Editing a minibinder against a MarR family regulator

The target is a DNA-binding MarR family transcriptional regulator from Weissella soli.

Target sequence: MENQNRELAEHVFQLTFEMMSILTKVAAEHDFSLTQLRLLGILRDRSPKMGEVANYLGLDKSSITGIITRSEKRGLVVRTPAPDDKRALIVSLTEKGQALDNEIMSQLLAIEAKYEVHLTVTEREQLHLLLHKFMNGNVDQNDLGRG

Starting binder sequence: SKDEKEFEKLAKEAKELSKKVKNKEDREKLIELLKKELDILKKELGDSKEFRQLQFLLEQAIKDPDDFLHFSSLFIFWGSFIFETFIKSRR

Structure prediction before any mutation:
Amino acid sequence: MENQNRELAEHVFQLTFEMMSILTKVAAEHDFSLTQLRLLGILRDRSPKMGEVANYLGLDKSSITGIITRSEKRGLVVRTPAPDDKRALIVSLTEKGQALDNEIMSQLLAIEAKYEVHLTVTEREQLHLLLHKFMNGNVDQNDLGRG
Amino acid sequence: SKDEKEFEKLAKEAKELSKKVKNKEDREKLIELLKKELDILKKELGDSKEFRQLQFLLEQAIKDPDDFLHFSSLFIFWGSFIFETFIKSRR
């Protein structure tokens, strides 16, 4: 068996595919599209305007309006006038939407924990630190990636 | 090769169509283009992990209209990355 772990980019893409597959399967269990699941995540800690939601999801406004309307009909989100511009609508989770998001997050965390069982305590600590640097760092990564 | 030129033509056409998708007929037309891309890539990739990943993306794009643009766009990006990395760069 060859040991070619030089291709970090290939591993990052593969991990992304695996996590997206998990998210899609969990979403389907709740009768969600992946996009509806992503909507809940965006709304977890904010109440953006409709156009901002479209930007976060990378979709045009007509597509977003349909998704938000279906989520409203399920009682998961609500559209209300924005405090700073009453002609604009903001989107927020309802209590039911928040409860469902919490349930889904617990489910995802339990799945993630199963992947960590294959790592020693030391390896988990190292992975956490490296992922944190990867996701949030820019100066230290530049020094390490000059090669 | 002729397959490489055909893939590039299909990928360009798929990318342009993806910007204009409005209805089910447009989605079905884009799906047919992506299926042709997948057939070309299968010749070079076989039943590889990379090929199965592309199959998964296409399957998800078909499954739910809400996700169509997300998964079709990802297929177009990932398929072009695989083509450049594993097929074109082998020359």

Every structure and binding outcome here is a computational prediction, and none comes from an assay.

Step 1. We begin with p.Leu57Tyr, in helix 3 of the binder, and computed binding goes up sharply. Leucine only grazes the target's Phe17. Tyrosine rests against target Phe17 and Met20 and hydrogen bonds to the Phe17 backbone. Elsewhere, binder Glu50 and Leu54 now meet target Phe13, and binder Phe71 reaches target Thr24. The larger ring probably fills space that leucine leaves open. This variant becomes the parent, the design on which further edits are made.

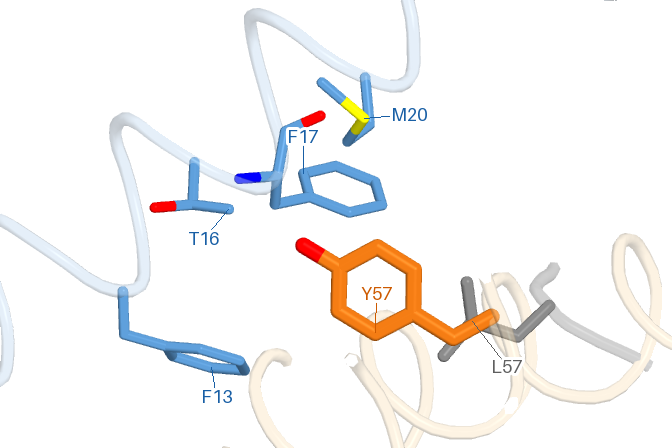
The edit p.Leu57Tyr, with the old side chain in gray, the new one in orange, and target Phe13, Thr16, Phe17 and Met20 in blue. Only one of the repeated predictions is pictured each time, with dashes for its possible hydrogen bonds; the text goes by what most predictions agree on, which may be fewer bonds.

Step 2. Next door in helix 3, p.Phe56Trp scores above the parent. Phenylalanine lies against target Phe17 and Ser21, and tryptophan keeps both while adding Met20 and Thr24. Its double ring covers more of this target helix, which seems to outweigh two lost contacts, binder Phe71 with target Thr24 and binder Trp78 with target Thr16. We carry Trp56 forward with Tyr57.

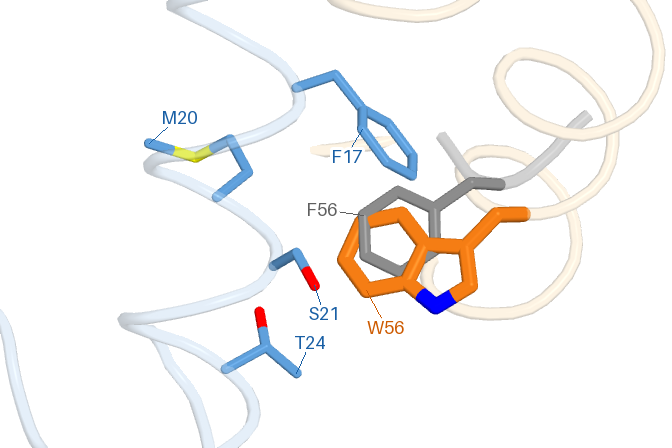
The edit p.Phe56Trp beside target Phe17, Met20, Ser21 and Thr24.

Step 3. Four edits come together: p.Lys15Asn in helix 1, p.Gln53Trp and p.Trp56Gln in helix 3, and p.His70Leu in helix 4. Computed binding goes down steeply. Binder Gln56 holds none of tryptophan's contacts, and neighboring Tyr57 loses its hydrogen bond and its contact with target Met20. Binder Trp53 lies on target Phe13, Gln14 and Phe17 but lacks glutamine's hydrogen bond to Gln14. Position 70 trades target Met20 for Leu34 and Arg38, and position 15 gives up a faint touch on target Asp143. Losing the ring at 56 is a plausible cause, though this step cannot separate the edits. None is kept.

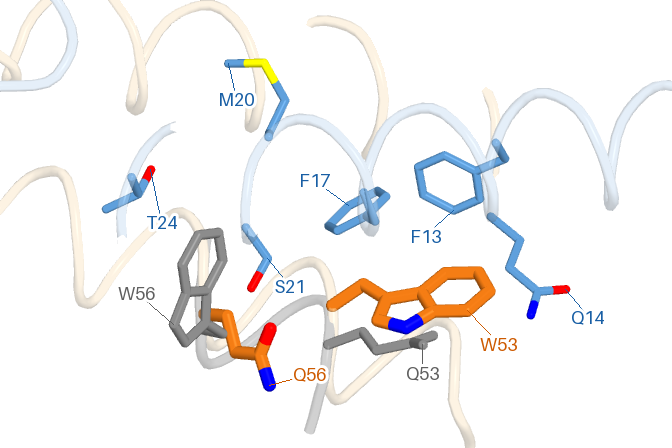
The edits p.Gln53Trp and p.Trp56Gln with target Phe13, Gln14, Phe17, Met20, Ser21 and Thr24.

Step 4. With p.Asp64Asn, in the loop between binder helices 3 and 4, computed binding is essentially unchanged. Either side chain just brushes target Ser33, so the negative charge appears to matter little here. The parent stays.

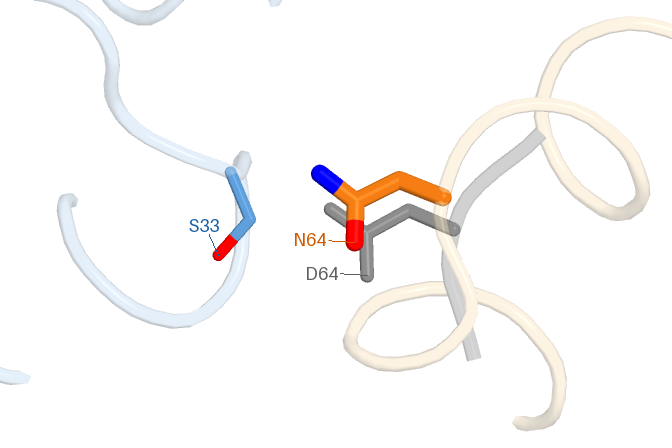
The edit p.Asp64Asn near target Ser33.

Step 5. In helix 4, p.Leu74Trp scores below the parent. Tryptophan keeps leucine's contact with target Met20 and adds Thr16, while binder Phe77 and Phe81 reach target Phe13. But binder Tyr57 loses its hydrogen bond, and binder Gln53 and Trp78 come away from target Phe13 and Val12, respectively. The extra bulk may unsettle the surrounding fit, and we keep leucine.

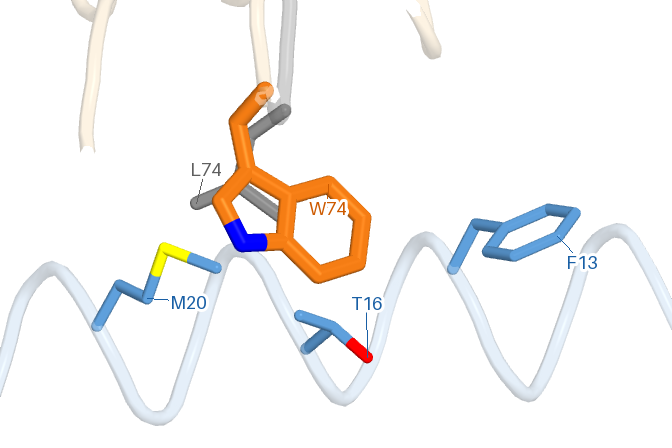
The edit p.Leu74Trp among target Phe13, Thr16 and Met20.

Step 6. Back in helix 3, p.Tyr57Glu sends computed binding far down. The variant has no reliably predicted position on the target, so we cannot assign it contacts. What it gives up is the ring that lies on target Phe17 and Met20, and a charged carboxylate is probably costly to bury against those nonpolar side chains. Tyrosine remains.

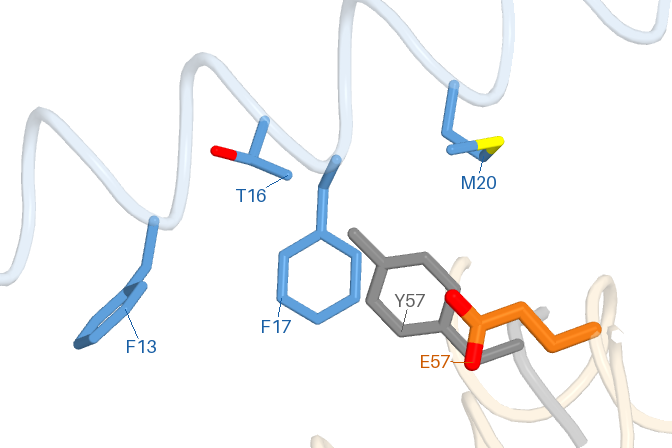
The edit p.Tyr57Glu with target Phe13, Thr16, Phe17 and Met20.

Step 7. The helix 4 edit p.Ser73Asn scores about level with the parent. Serine hydrogen bonds to the backbone of Gly145, near the end of the target chain. Asparagine finds no lasting partner, though binder Trp78 regains target Thr16. Either that hydrogen bond is worth little or the regained contact offsets it. The edit is not kept.

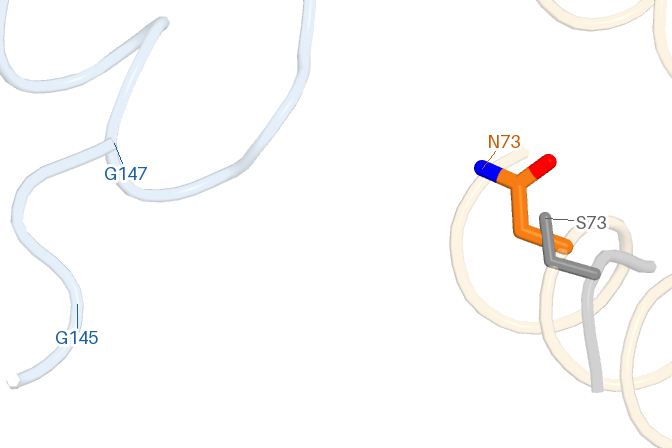
The edit p.Ser73Asn near target Gly145 and Gly147.

Step 8. At the far end of helix 4, p.Arg90Lys leaves computed binding about where it is. Neither residue engages the target consistently, and both are positively charged, so the interface presumably sees little difference. We stay with the parent.

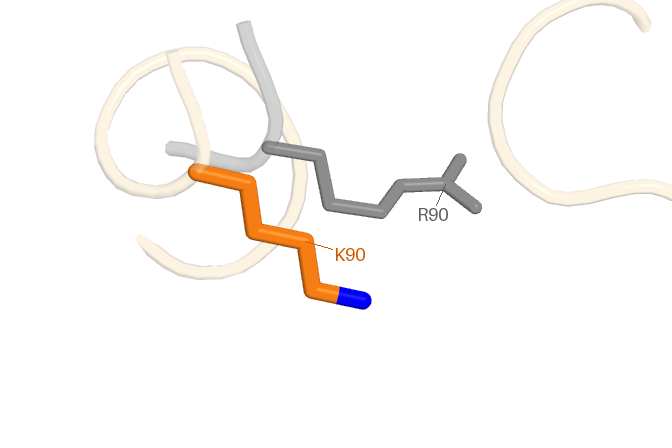
The edit p.Arg90Lys, with no target residue near enough to draw.

Step 9. Near the start of helix 4, p.Asp67Tyr scores far below the parent. Aspartate nestles against target Ser33 and Leu34, hydrogen bonding to the backbone of Leu34 and Thr35 and to the Thr35 side chain. A small carboxylate suits a spot like this, where a target helix begins and backbone NH groups typically need partners. Tyrosine is unlikely to reproduce that arrangement, and the variant's placement is too uncertain to read. Aspartate stays.

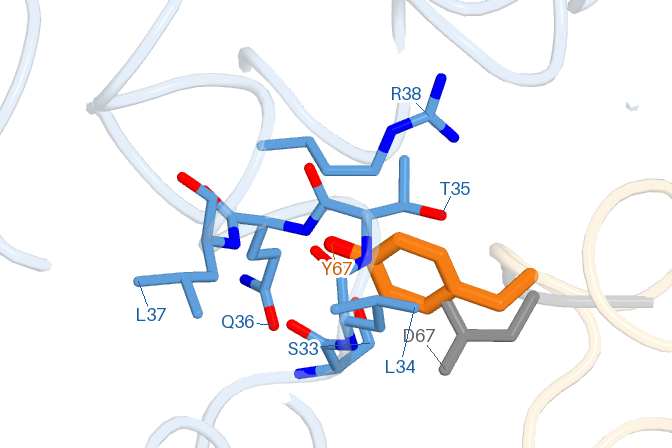
The p.Asp67Tyr variant laid onto the parent's pose, with target Ser33, Leu34, Thr35, Gln36, Leu37 and Arg38.

Step 10. Now we combine p.Gln53Asn and p.Leu54Lys in helix 3 with p.Leu74His and p.Phe77Trp in helix 4, and computed binding goes down a long way. In the parent, positions 53 and 54 both touch target Phe13, 74 touches target Met20, and 77 touches target Leu144. The variant gives no dependable complex to compare. Replacing two interface leucines with charged or polar residues could be responsible, but no single edit can be blamed. All four are dropped.

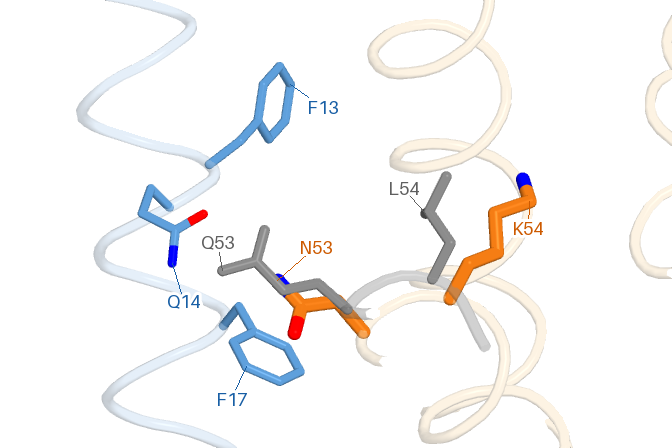
The edits p.Gln53Asn and p.Leu54Lys beside target Phe13, Gln14 and Phe17.

Step 11. With p.Asp67His, early in helix 4, the design scores far below the parent. As with tyrosine, no trustworthy bound arrangement emerges. Histidine can form hydrogen bonds, but it is bulkier than aspartate and has no negative charge. Together, the two variants suggest that the site at target Leu34 and Thr35 calls for aspartate's size, its charge, or both. The parent stands.

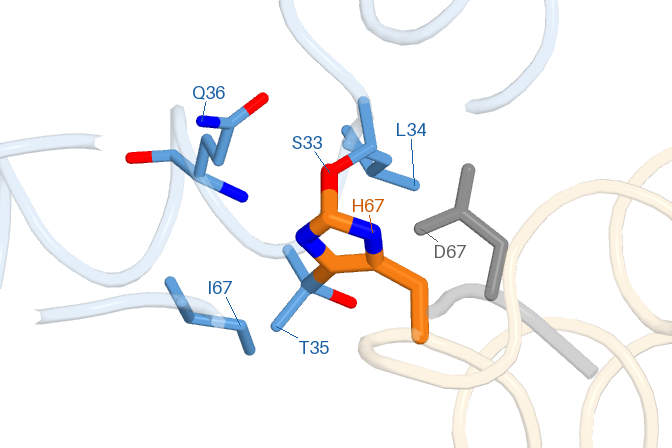
The edit p.Asp67His with target Ser33, Leu34, Thr35, Gln36 and Ile67.

Step 12. The loop edit p.Asp64Asn joins p.His70Glu, p.Phe77Ala and p.Phe86Lys in helix 4, and computed binding goes up. Binder Glu70 keeps histidine's contact with target Met20 and adds a salt bridge to target Arg38. Binder Lys86 forms another with target Glu10, which phenylalanine hardly reaches. Position 77 shifts from target Leu144 to Phe13, which binder Phe81 now also meets, and position 64 loses its faint contact. Against that, binder Trp56 and Tyr57 leave target Met20, and binder Glu50 sits near the like charge of target Glu10. Better charge pairing may explain the gain, but only the loop edit has been tried alone, with little effect. All four pass into the new parent.

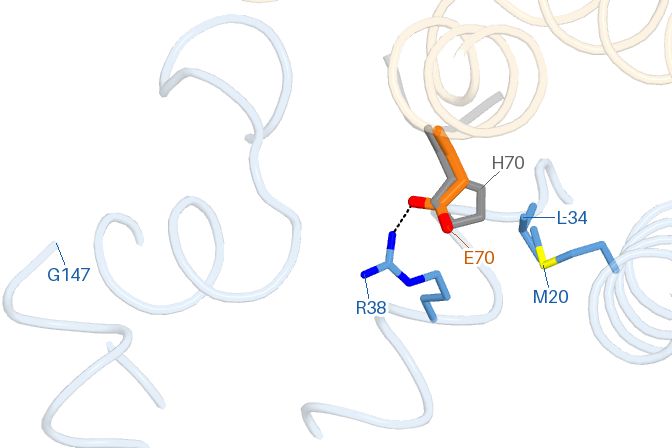
The edit p.His70Glu among target Met20, Leu34, Arg38 and Gly147.

Step 13. After p.Gly79Ala, in helix 4, computed binding holds roughly steady. Neither residue has a persistent target contact. Alanine generally favors a helix more than glycine does, but no benefit shows here, and the edit is left behind.

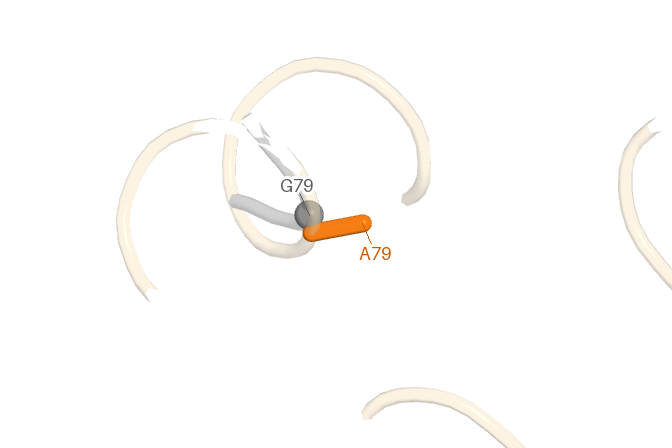
The edit p.Gly79Ala, with no target residue in drawing range.

Step 14. Taken alone, the helix 3 edit p.Gln53Trp scores below the parent. Glutamine hydrogen bonds to target Gln14 and leans on Phe17. Tryptophan spreads over target Phe13, Gln14 and Phe17 without that bond. Binder Trp56 recovers target Met20 and binder Glu50 moves away from target Glu10, yet binder Ala77 and Thr85 lose target Phe13 and Arg6, respectively. The added surface apparently does not repay the lost hydrogen bond and helix 4 contacts. We keep glutamine.

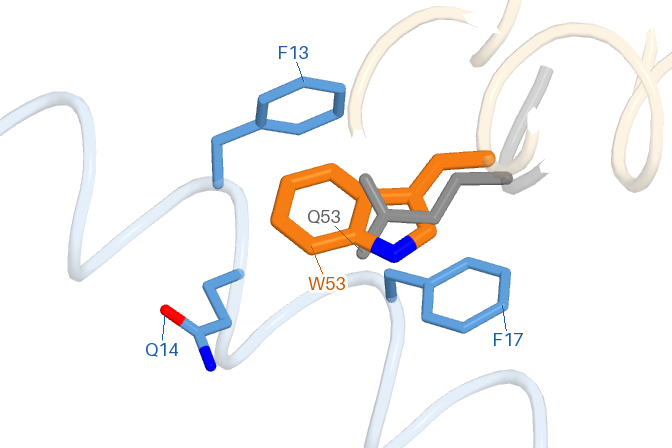
The edit p.Gln53Trp beside target Phe13, Gln14 and Phe17.

Step 15. In helix 4, p.Glu70Leu makes little difference to computed binding. The side chain gives up target Met20 and the salt bridge with Arg38 and settles on target Leu34, while binder Trp56 and Tyr57 both return to target Met20. Nonpolar packing may compensate for the charge pair, which cautions us against crediting step 12 to that salt bridge alone. The parent retains glutamate.

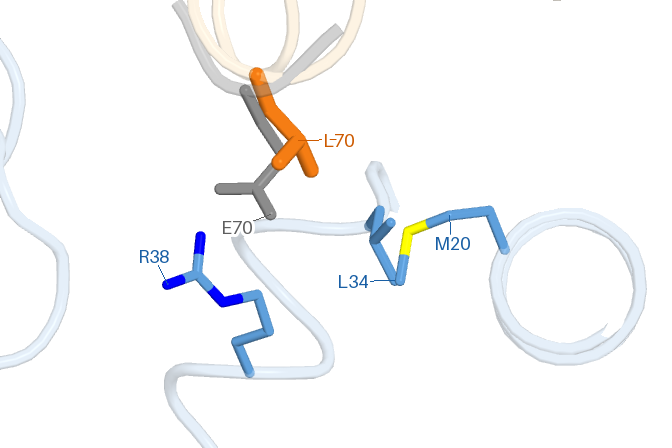
The edit p.Glu70Leu with target Met20, Leu34 and Arg38.

Step 16. Further along helix 4, p.Trp78Phe scores on a par with the parent. Both rings sit against target Phe13, so the smaller aromatic seems sufficient for this contact. Tryptophan stays in place.

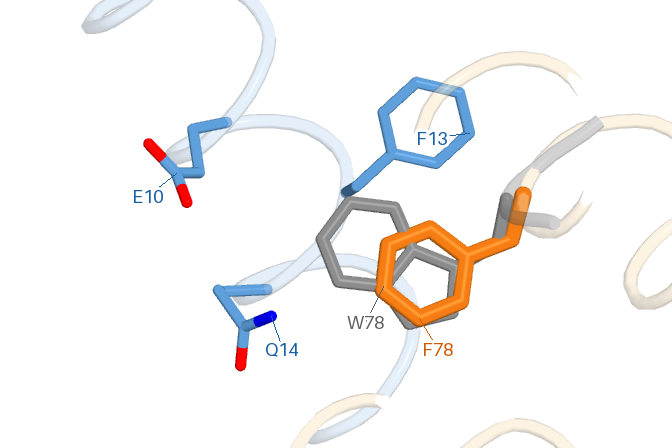
The edit p.Trp78Phe near target Glu10, Phe13 and Gln14.

Step 17. With p.Gln60Arg, in helix 3, computed binding hardly moves. Both side chains only skim target Thr24, and the new charge finds no partner. Binder Glu70 loses its contact with target Met20 at no evident cost. The edit is not carried forward.

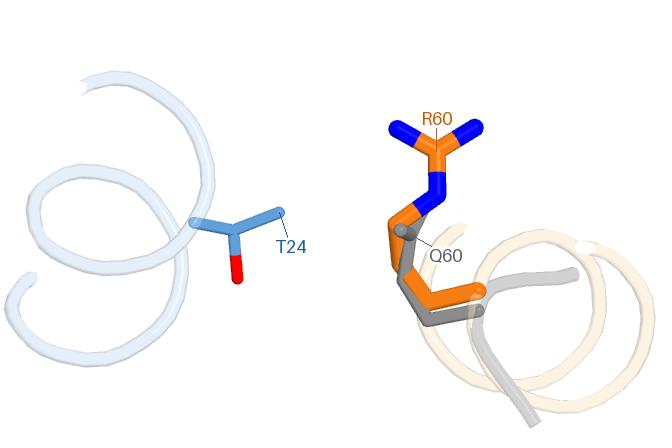
The edit p.Gln60Arg beside target Thr24.

Step 18. Late in helix 4, p.Thr85Ile scores about the same as the parent. Threonine and isoleucine, both branched close to the backbone, each rest against target Arg6, suggesting that this contact does not need the hydroxyl. The parent is unchanged.

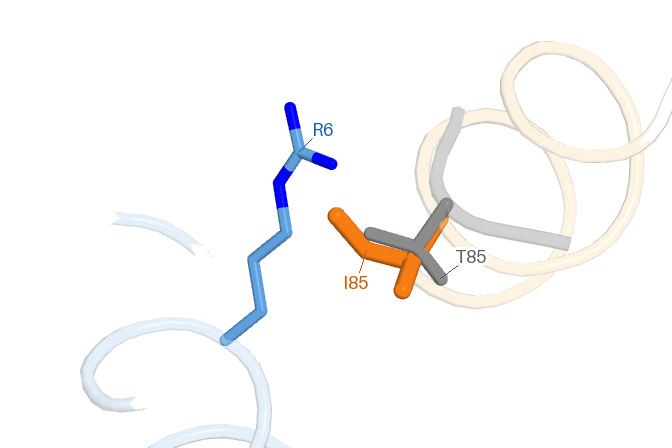
The edit p.Thr85Ile beside target Arg6.

The best design of the series is the one from step 12, carrying p.Phe56Trp, p.Leu57Tyr, p.Asp64Asn, p.His70Glu, p.Phe77Ala and p.Phe86Lys. It scores far above the start, and its interface is predicted with confidence.

Final binder sequence: SKDEKEFEKLAKEAKELSKKVKNKEDREKLIELLKKELDILKKELGDSKEFRQLQWYLEQAIKNPDDFLEFSSLFIAWGSFIFETKIKSRR

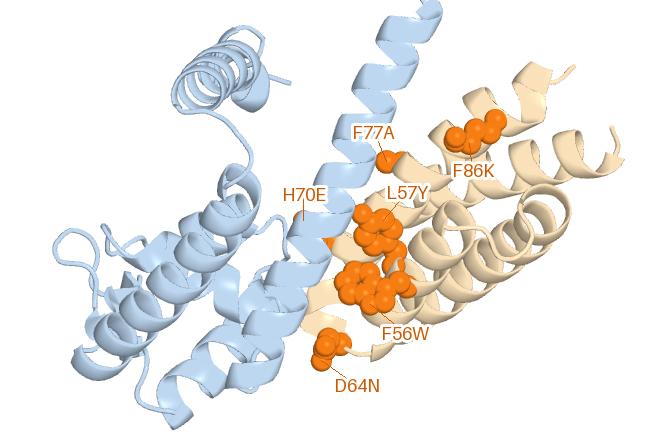
The whole final complex, with the target in pale blue, the binder in pale orange, and side chains that differ from the start as orange spheres.

So what does this target want from a binder? The predictions favor aromatic cover for the target helix bearing Phe13, Phe17 and Met20. From binder helix 3, that means tryptophan at 56 and tyrosine at 57, both on target Phe17, with glutamine at 53 to hydrogen bond to target Gln14. From helix 4, binder Phe71 and Leu74 meet target Met20, while binder Ala77, Trp78 and Phe81 gather around target Phe13. Phenylalanine serves about equally at 78.

The predictions also favor a polar anchor, with binder Asp67 bonded to target Leu34 and Thr35. Beside it, binder Asp66 hydrogen bonds to target Ser33 and pairs with target Arg70, though no edit tests it. Binder Lys86 opposite target Glu10 and binder Glu70 opposite target Arg38 belong to a favorable combination, but neither is shown to be essential, and leucine does about as well at 70. The single edits at binder positions 60, 64, 73, 79, 85 and 90 change little.

What the predictions disfavor is tyrosine or histidine at 67, glutamate at 57, and tryptophan at 53 or 74, along with the combinations that put polar residues at 56 or at 54 and 74. Larger rings raise computed binding at 56 and 57 and lower it at 53 and 74, so touching more of the target is not enough, and added bulk has to be judged by what it displaces as well.